Q: A phenylalanine sits beside two tyrosines on a helix of the target, a DUF5667 domain-containing protein from Ignavibacteriota. I want to understand how a 72-residue minibinder can fit around it.

The target sequence is: MKFINSLIAIVFLSLSLTYAQNSVSPDNTLIKYYSAFLSLNLTHALDEARIIYHLSKEPSFRKDLMENEINKINQRIKDANADIANIIINTTDSKKNEIDKSLKSIDEHLAQVILDINAIHLKLKNDESISKLISDIYAQIDKAENKDHLELKRILNLKSSEDPLLVIPE

The starting binder is: LEELKEILSRLPRRQAYEFLRNLKRGKDYIIDRMEFRRYMGLDDDPDAEERIERTRRLKRRFFRELVEVVEN

What evidence is there for judging mutations in the binder?

A: All the structures and outcomes here are computed, and none comes from an experiment. Each variant is compared with its parent, the best design so far, and only a variant that scores above the parent replaces it.

Q: What does I7→F/Y29→R/L58→F/F62→L do?

A: Binder I7 rests on target T29, L30 and Y33, while Y29 lies against target L40 and H44 and hydrogen-bonds to D47. Binder L58 and F62 meet target E170 and P169, respectively. The combination is expected to hurt. It has no reliable modelled pose, and no single mutation can be blamed.

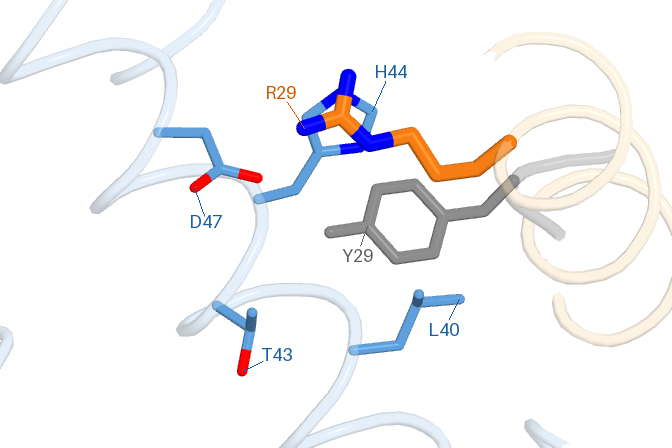
Y29→R laid onto the parent's pose, with the old side chain gray, the new one orange, and target L40, T43, H44 and D47 blue. In every panel, a dashed line is a polar contact in that particular model; the discussion ignores those that don't recur across predictions.

Q: And R10→P/L11→H/R25→K/K27→P?

A: Binder R10 touches target L30, and L11 grazes target Y34. Binder R25 pairs with target D79 near the like-charged R76, and K27 hydrogen-bonds to the target backbone at P164 and V167. Predicted binding is essentially unchanged, so the parent stays. Prolines usually disturb helices, and the uncertain pose leaves this tolerance unexplained.

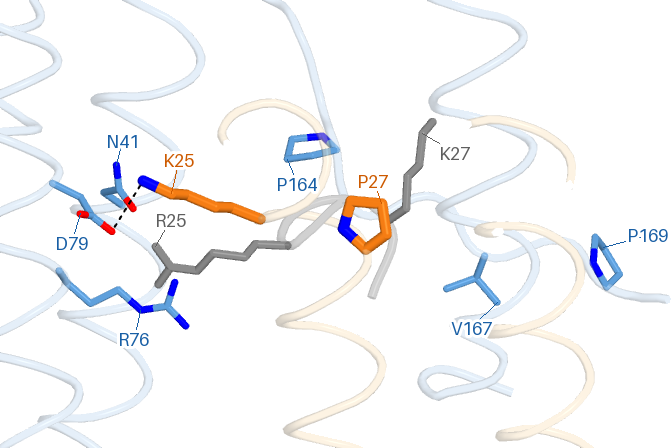
R25→K/K27→P with target N41, R76, D79, P164, V167 and P169.

Q: What about Y29→I, at the tyrosine bonded to target D47?

A: It scores above the parent and is carried forward. Isoleucine gives up that bond but still meets target L40 and H44. The binder shifts, bringing its L11 onto target L30 and its R33 into a hydrogen bond with target T43, while K27 loses its backbone bonds. A compact nonpolar side chain probably lets the helix settle better.

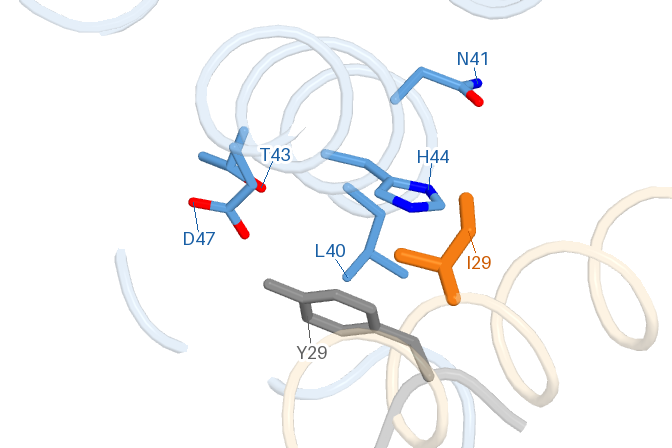
Y29→I with target L40, N41, T43, H44 and D47.

Q: How does F19→L/D32→N/F62→L/L66→I fare?

A: Binder F19 nestles among target L30, Y33, Y34 and F37, and F62 lies on target L166 and I168. Binder D32 and L66 only brush target H44 and L165. The predicted effect is strongly negative, with no dependable pose. Shrinking two aromatic side chains may leave gaps, though neither change is isolated.

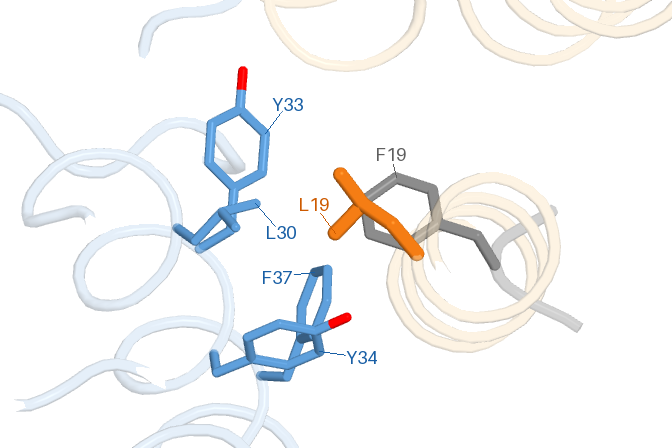
F19→L with target L30, Y33, Y34 and F37.

Q: What happens with I29→W?

A: Binder I29 sits against target L40 and H44. Tryptophan there is predicted to destabilize the complex. Its placement is uncertain, but since isoleucine also outscores tyrosine, large rings seem to fit poorly.

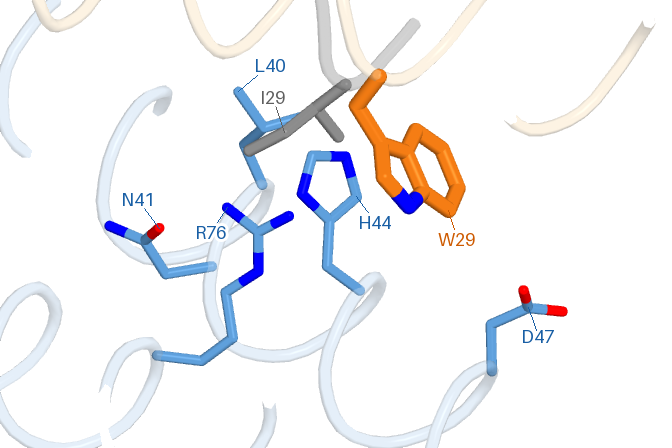
I29→W with target L40, N41, H44, D47 and R76.

Q: And the charge reversal E3→K?

A: Binder E3 forms a salt bridge with target K32, and both touches and hydrogen-bonds to target Y33. Predicted binding is greatly reduced. No clear pose emerges, but lysine plausibly turns attraction to target K32 into repulsion.

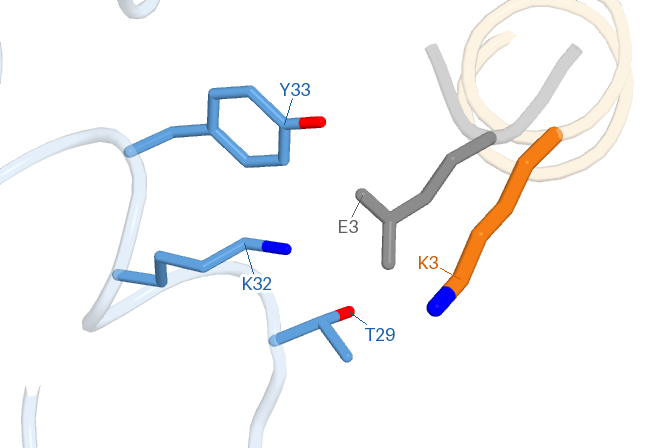
E3→K laid onto the parent's pose, with target T29, K32 and Y33.

Q: What comes of E6→S/N22→A/G26→S/R37→A?

A: Binder N22 contacts target F37, G26 skims target L40, and E6 and R37 have no steady partner. The set is expected to help and becomes the parent. Binder A22 and S26 now both meet target F37. In the shifted pose, binder E18 hydrogen-bonds to target N86, and L1 and L4 reach target D163, which loses its salt bridge to binder K59. Small side chains may cradle the ring well, and alanine favors helices, but the credit cannot be divided.

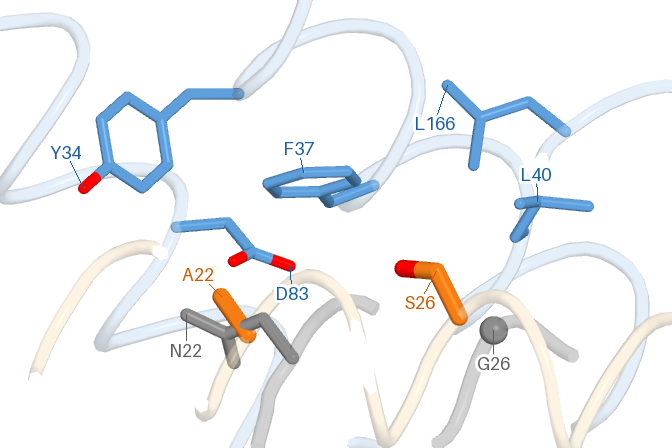
N22→A/G26→S with target Y34, F37, L40, D83 and L166.

Q: How about F19→Y/R25→N/M34→F/F63→I?

A: Binder F19 occupies the target's aromatic patch, R25 pairs with target D79, M34 touches target P169, and F63 grazes target L165. This variant scores far below the parent and cannot be placed reliably. A hydroxyl at position 19 might be hard to bury, among other possible causes.

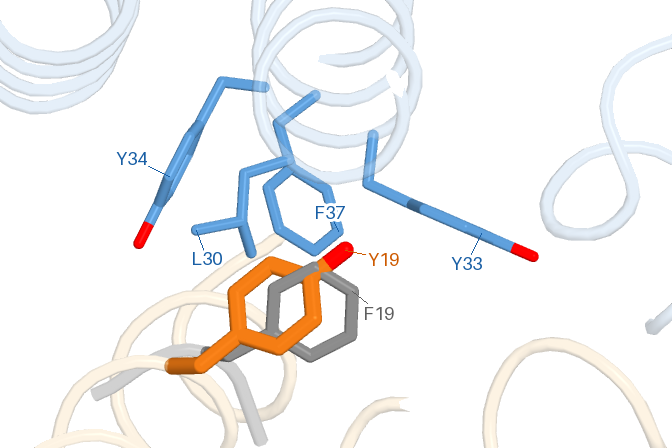
F19→Y with target L30, Y33, Y34 and F37.

Q: What does L1→P/E3→K/I30→L/K59→R change?

A: The backbone of binder L1 bonds to target D163, E3 engages target T29, K32 and Y33, and I30 contacts target L40, L166 and I168. Binder K59 hydrogen-bonds to the target backbone at P164, L165 and V167. The mutations are expected to hurt badly. The binder moves: P1 and R59 have no steady contacts, K3 only brushes the target, and binder L30 meets target L165 instead. The lost salt bridge probably contributes, given E3→K alone.

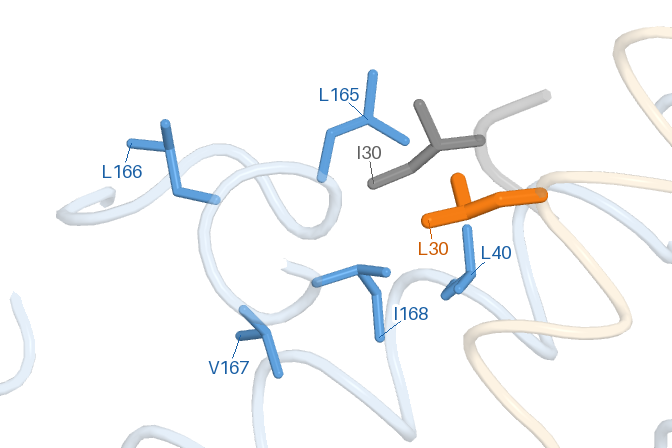
I30→L with target L40, L165, L166, V167 and I168.

Q: And K59→Y by itself?

A: Besides its backbone bonds, binder K59 leans on target L165. The predicted effect is negative. Tyrosine merely grazes target V167 in a shifted pose, probably because it cannot replace lysine's flexible, charged hydrogen-bond donor.

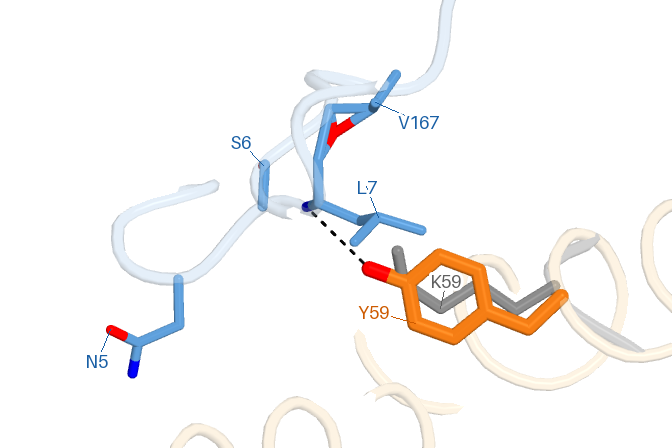
K59→Y with the parent laid onto the new pose, showing target N5, S6, L7 and V167.

Q: Where does Q15→P/F19→W/F62→Y/L66→Q land?

A: Binder F19 fills the aromatic patch and F62 rests on target P164 and L165, while Q15 and L66 lightly touch target N22 and L165. The variant scores far below the parent, without a trustworthy pose. A helical proline, bulkier rings or added polarity could each be responsible.

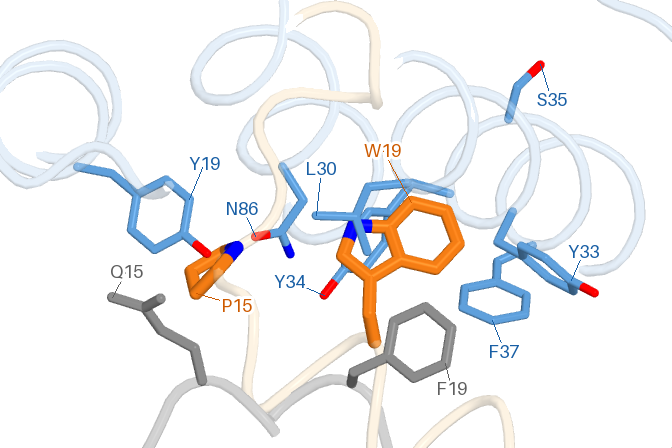
F19→W/Q15→P laid onto the parent's pose, with target residues including L30, Y33, Y34, F37 and N86.

Q: What about L4→Q/Q15→V/R25→T/F62→M?

A: Binder L4 contacts target Y33 and D163, Q15 skims target N22, R25 pairs with target D79, and F62 meets target P164 and L165. Predicted binding is sharply reduced. With the pose unresolved, lost nonpolar contact at target Y33 is only one guess.

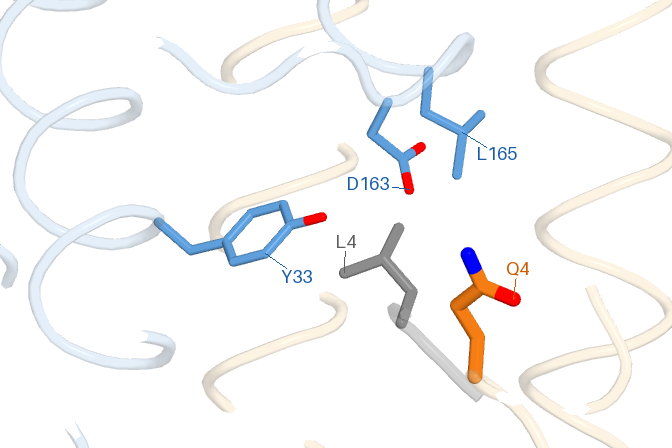
L4→Q laid onto the parent's pose, with target Y33, D163 and L165.

Q: What does L58→A do?

A: Binder L58 has no steady target contact in this parent. The mutation is predicted to destabilize the complex severely. Alanine brushes target I168, P169 and E170, while binder L1 and L4 leave target D163 and K27 gains contacts. These changes do not explain so large a drop.

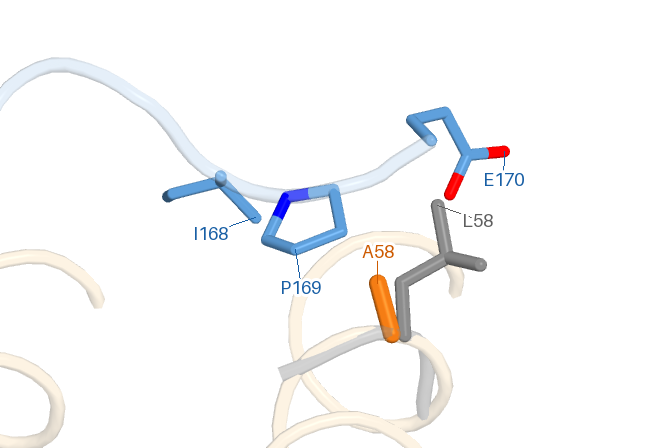
L58→A with the parent laid onto the new pose, showing target I168, P169 and E170.

Q: And L11→T?

A: Binder L11 reaches from a loop onto target L30. Threonine is expected to hurt considerably. It hardly reaches that leucine, and binder E3 loses its salt bridge to target K32. The longer nonpolar side chain may help hold the first helix in place.

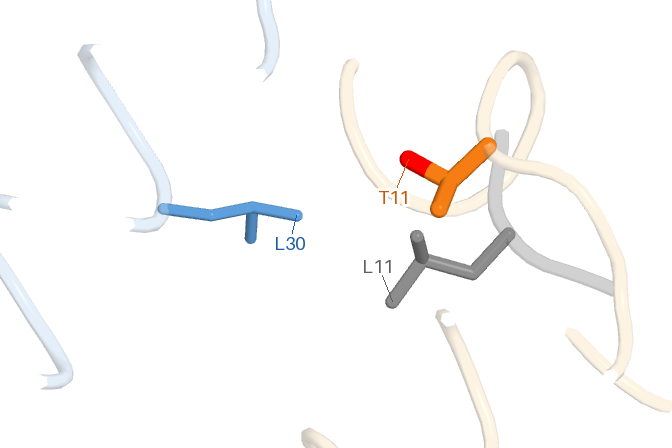
L11→T with target L30.

Q: How does F19→W/A22→T/R33→Q/K59→S compare?

A: Binder F19 sits in the aromatic patch, A22 touches target F37, R33 bonds to target T43 and D47, and K59 holds the target backbone around L165. The predicted effect is strongly negative. In a shifted pose, W19 hydrogen-bonds to target Y34 but loses F37, which binder T22 still touches. Binder Q33 moves to target H44 and E48, and S59 has no steady partner. Extra bulk at the patch and lost polar anchors may both matter.

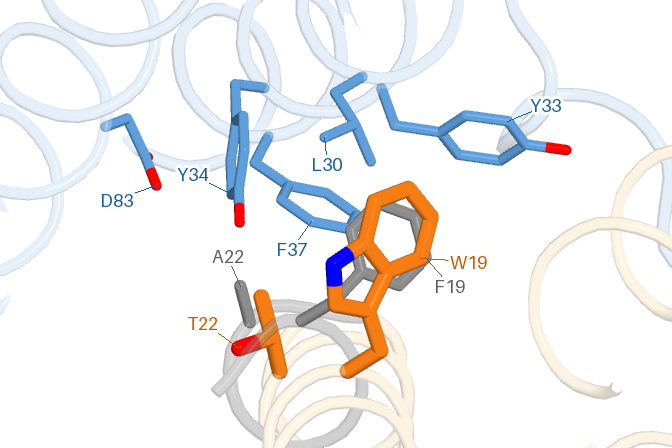
F19→W/A22→T with target L30, Y33, Y34, F37 and D83.

Q: What happens with I29→Q?

A: Binder I29 now touches target L40, N41 and H44. Glutamine scores below it. It hydrogen-bonds to target N41 but leaves H44, and the shift costs binder E3 its bonds to target K32 and Y33. Compact nonpolar contact again seems worth more here than a hydrogen bond.

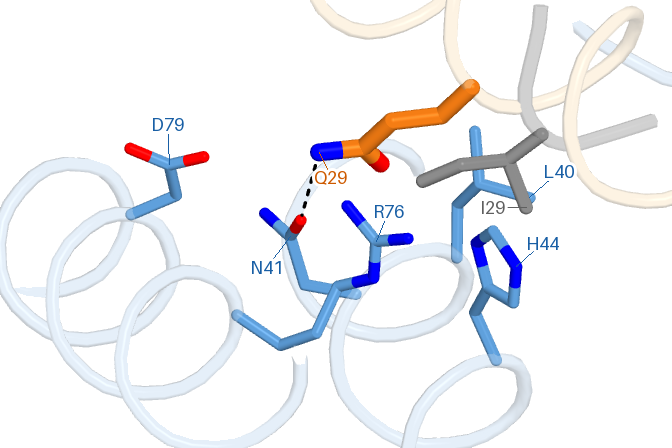
I29→Q with target L40, N41, H44, R76 and D79.

Q: And R25→T/R38→Y/D45→S/L58→A?

A: Binder R25 forms a salt bridge with target D79, and the other three have no steady contacts. Predicted binding is improved, and all four are kept. T25 only grazes target N41, R76 and D79, and the others still lack partners. The binder shifts so that L4 meets target P169, while K27 lies on target I168 and bonds to the P169 backbone. Removing a positive charge near target R76 might contribute. However, R25→T also appears in a much poorer variant and L58→A alone scores far lower, so the benefit seems to depend on the combination.

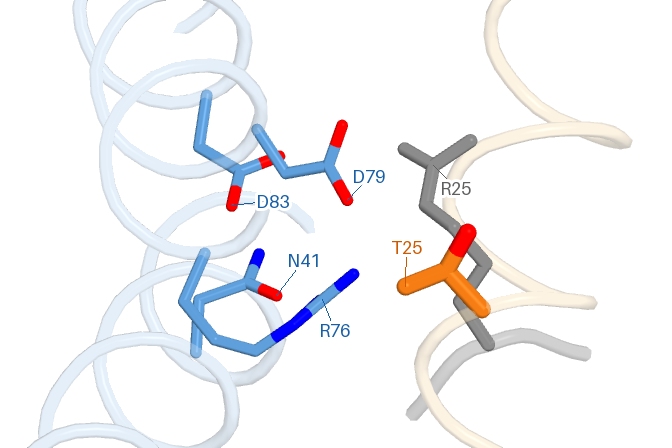
R25→T with target N41, R76, D79 and D83.

Q: What does L4→G/K27→R/I30→A/F36→V do?

A: Binder L4 touches target Y33 and P169, K27 holds target I168 and P169, I30 meets target L40 and L165, and F36 skims target I51. The set is predicted to destabilize the complex greatly. Positions 4, 27 and 30 lose all steady contact, while V36 still skims target I51. Binder R21 gains salt bridges to target D79 and D83, which apparently cannot offset the lost packing.

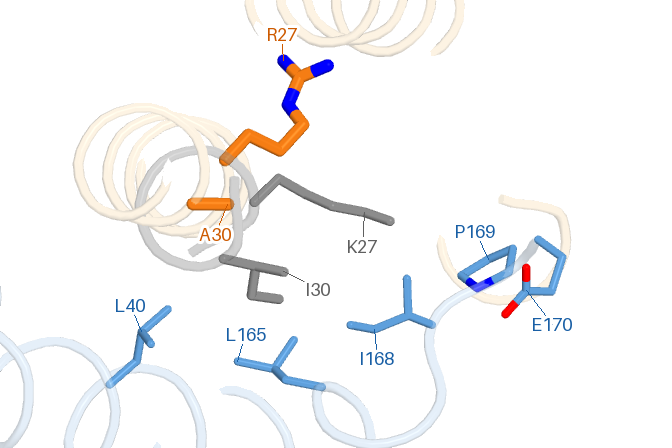
K27→R/I30→A with target L40, L165, I168, P169 and E170.

Q: Which design is best overall?

A: The one carrying E6→S/N22→A/R25→T/G26→S/Y29→I/R37→A/R38→Y/D45→S/L58→A. It scores far above the start, and its interface is predicted with confidence.

Its sequence is: LEELKSILSRLPRRQAYEFLRALKTSKDIIIDRMEFAYYMGLDDSPDAEERIERTRRAKRRFFRELVEVVEN

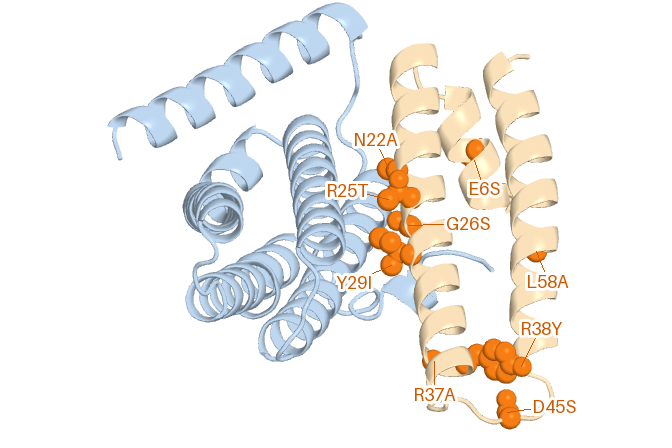
The whole final complex, with the target pale blue, the binder pale orange, and side chains that differ from the start as orange spheres.

Q: So what does this target want from a binder?

A: The predictions favor nonpolar cover for target L30, Y33, Y34 and F37, supplied by binder L4, I7, L11, F19 and L23, with small A22 and S26 against the phenylalanine ring. They favor isoleucine at binder position 29 against target L40 and H44, with I30 alongside, and an acidic residue at position 3 facing target K32. At the edges, binder E18 and R33 hydrogen-bond to target N86 and T43, while binder K27 and F62 hold the target's tail around P169.

Single mutations argue against lysine at binder position 3, threonine at 11, large rings or glutamine at 29, and tyrosine at 59. Every replacement of F19 also scores far lower, though always alongside other mutations. Alanine at 58 is favored only in combination, and a new hydrogen bond is not expected to help when it costs the surrounding fit.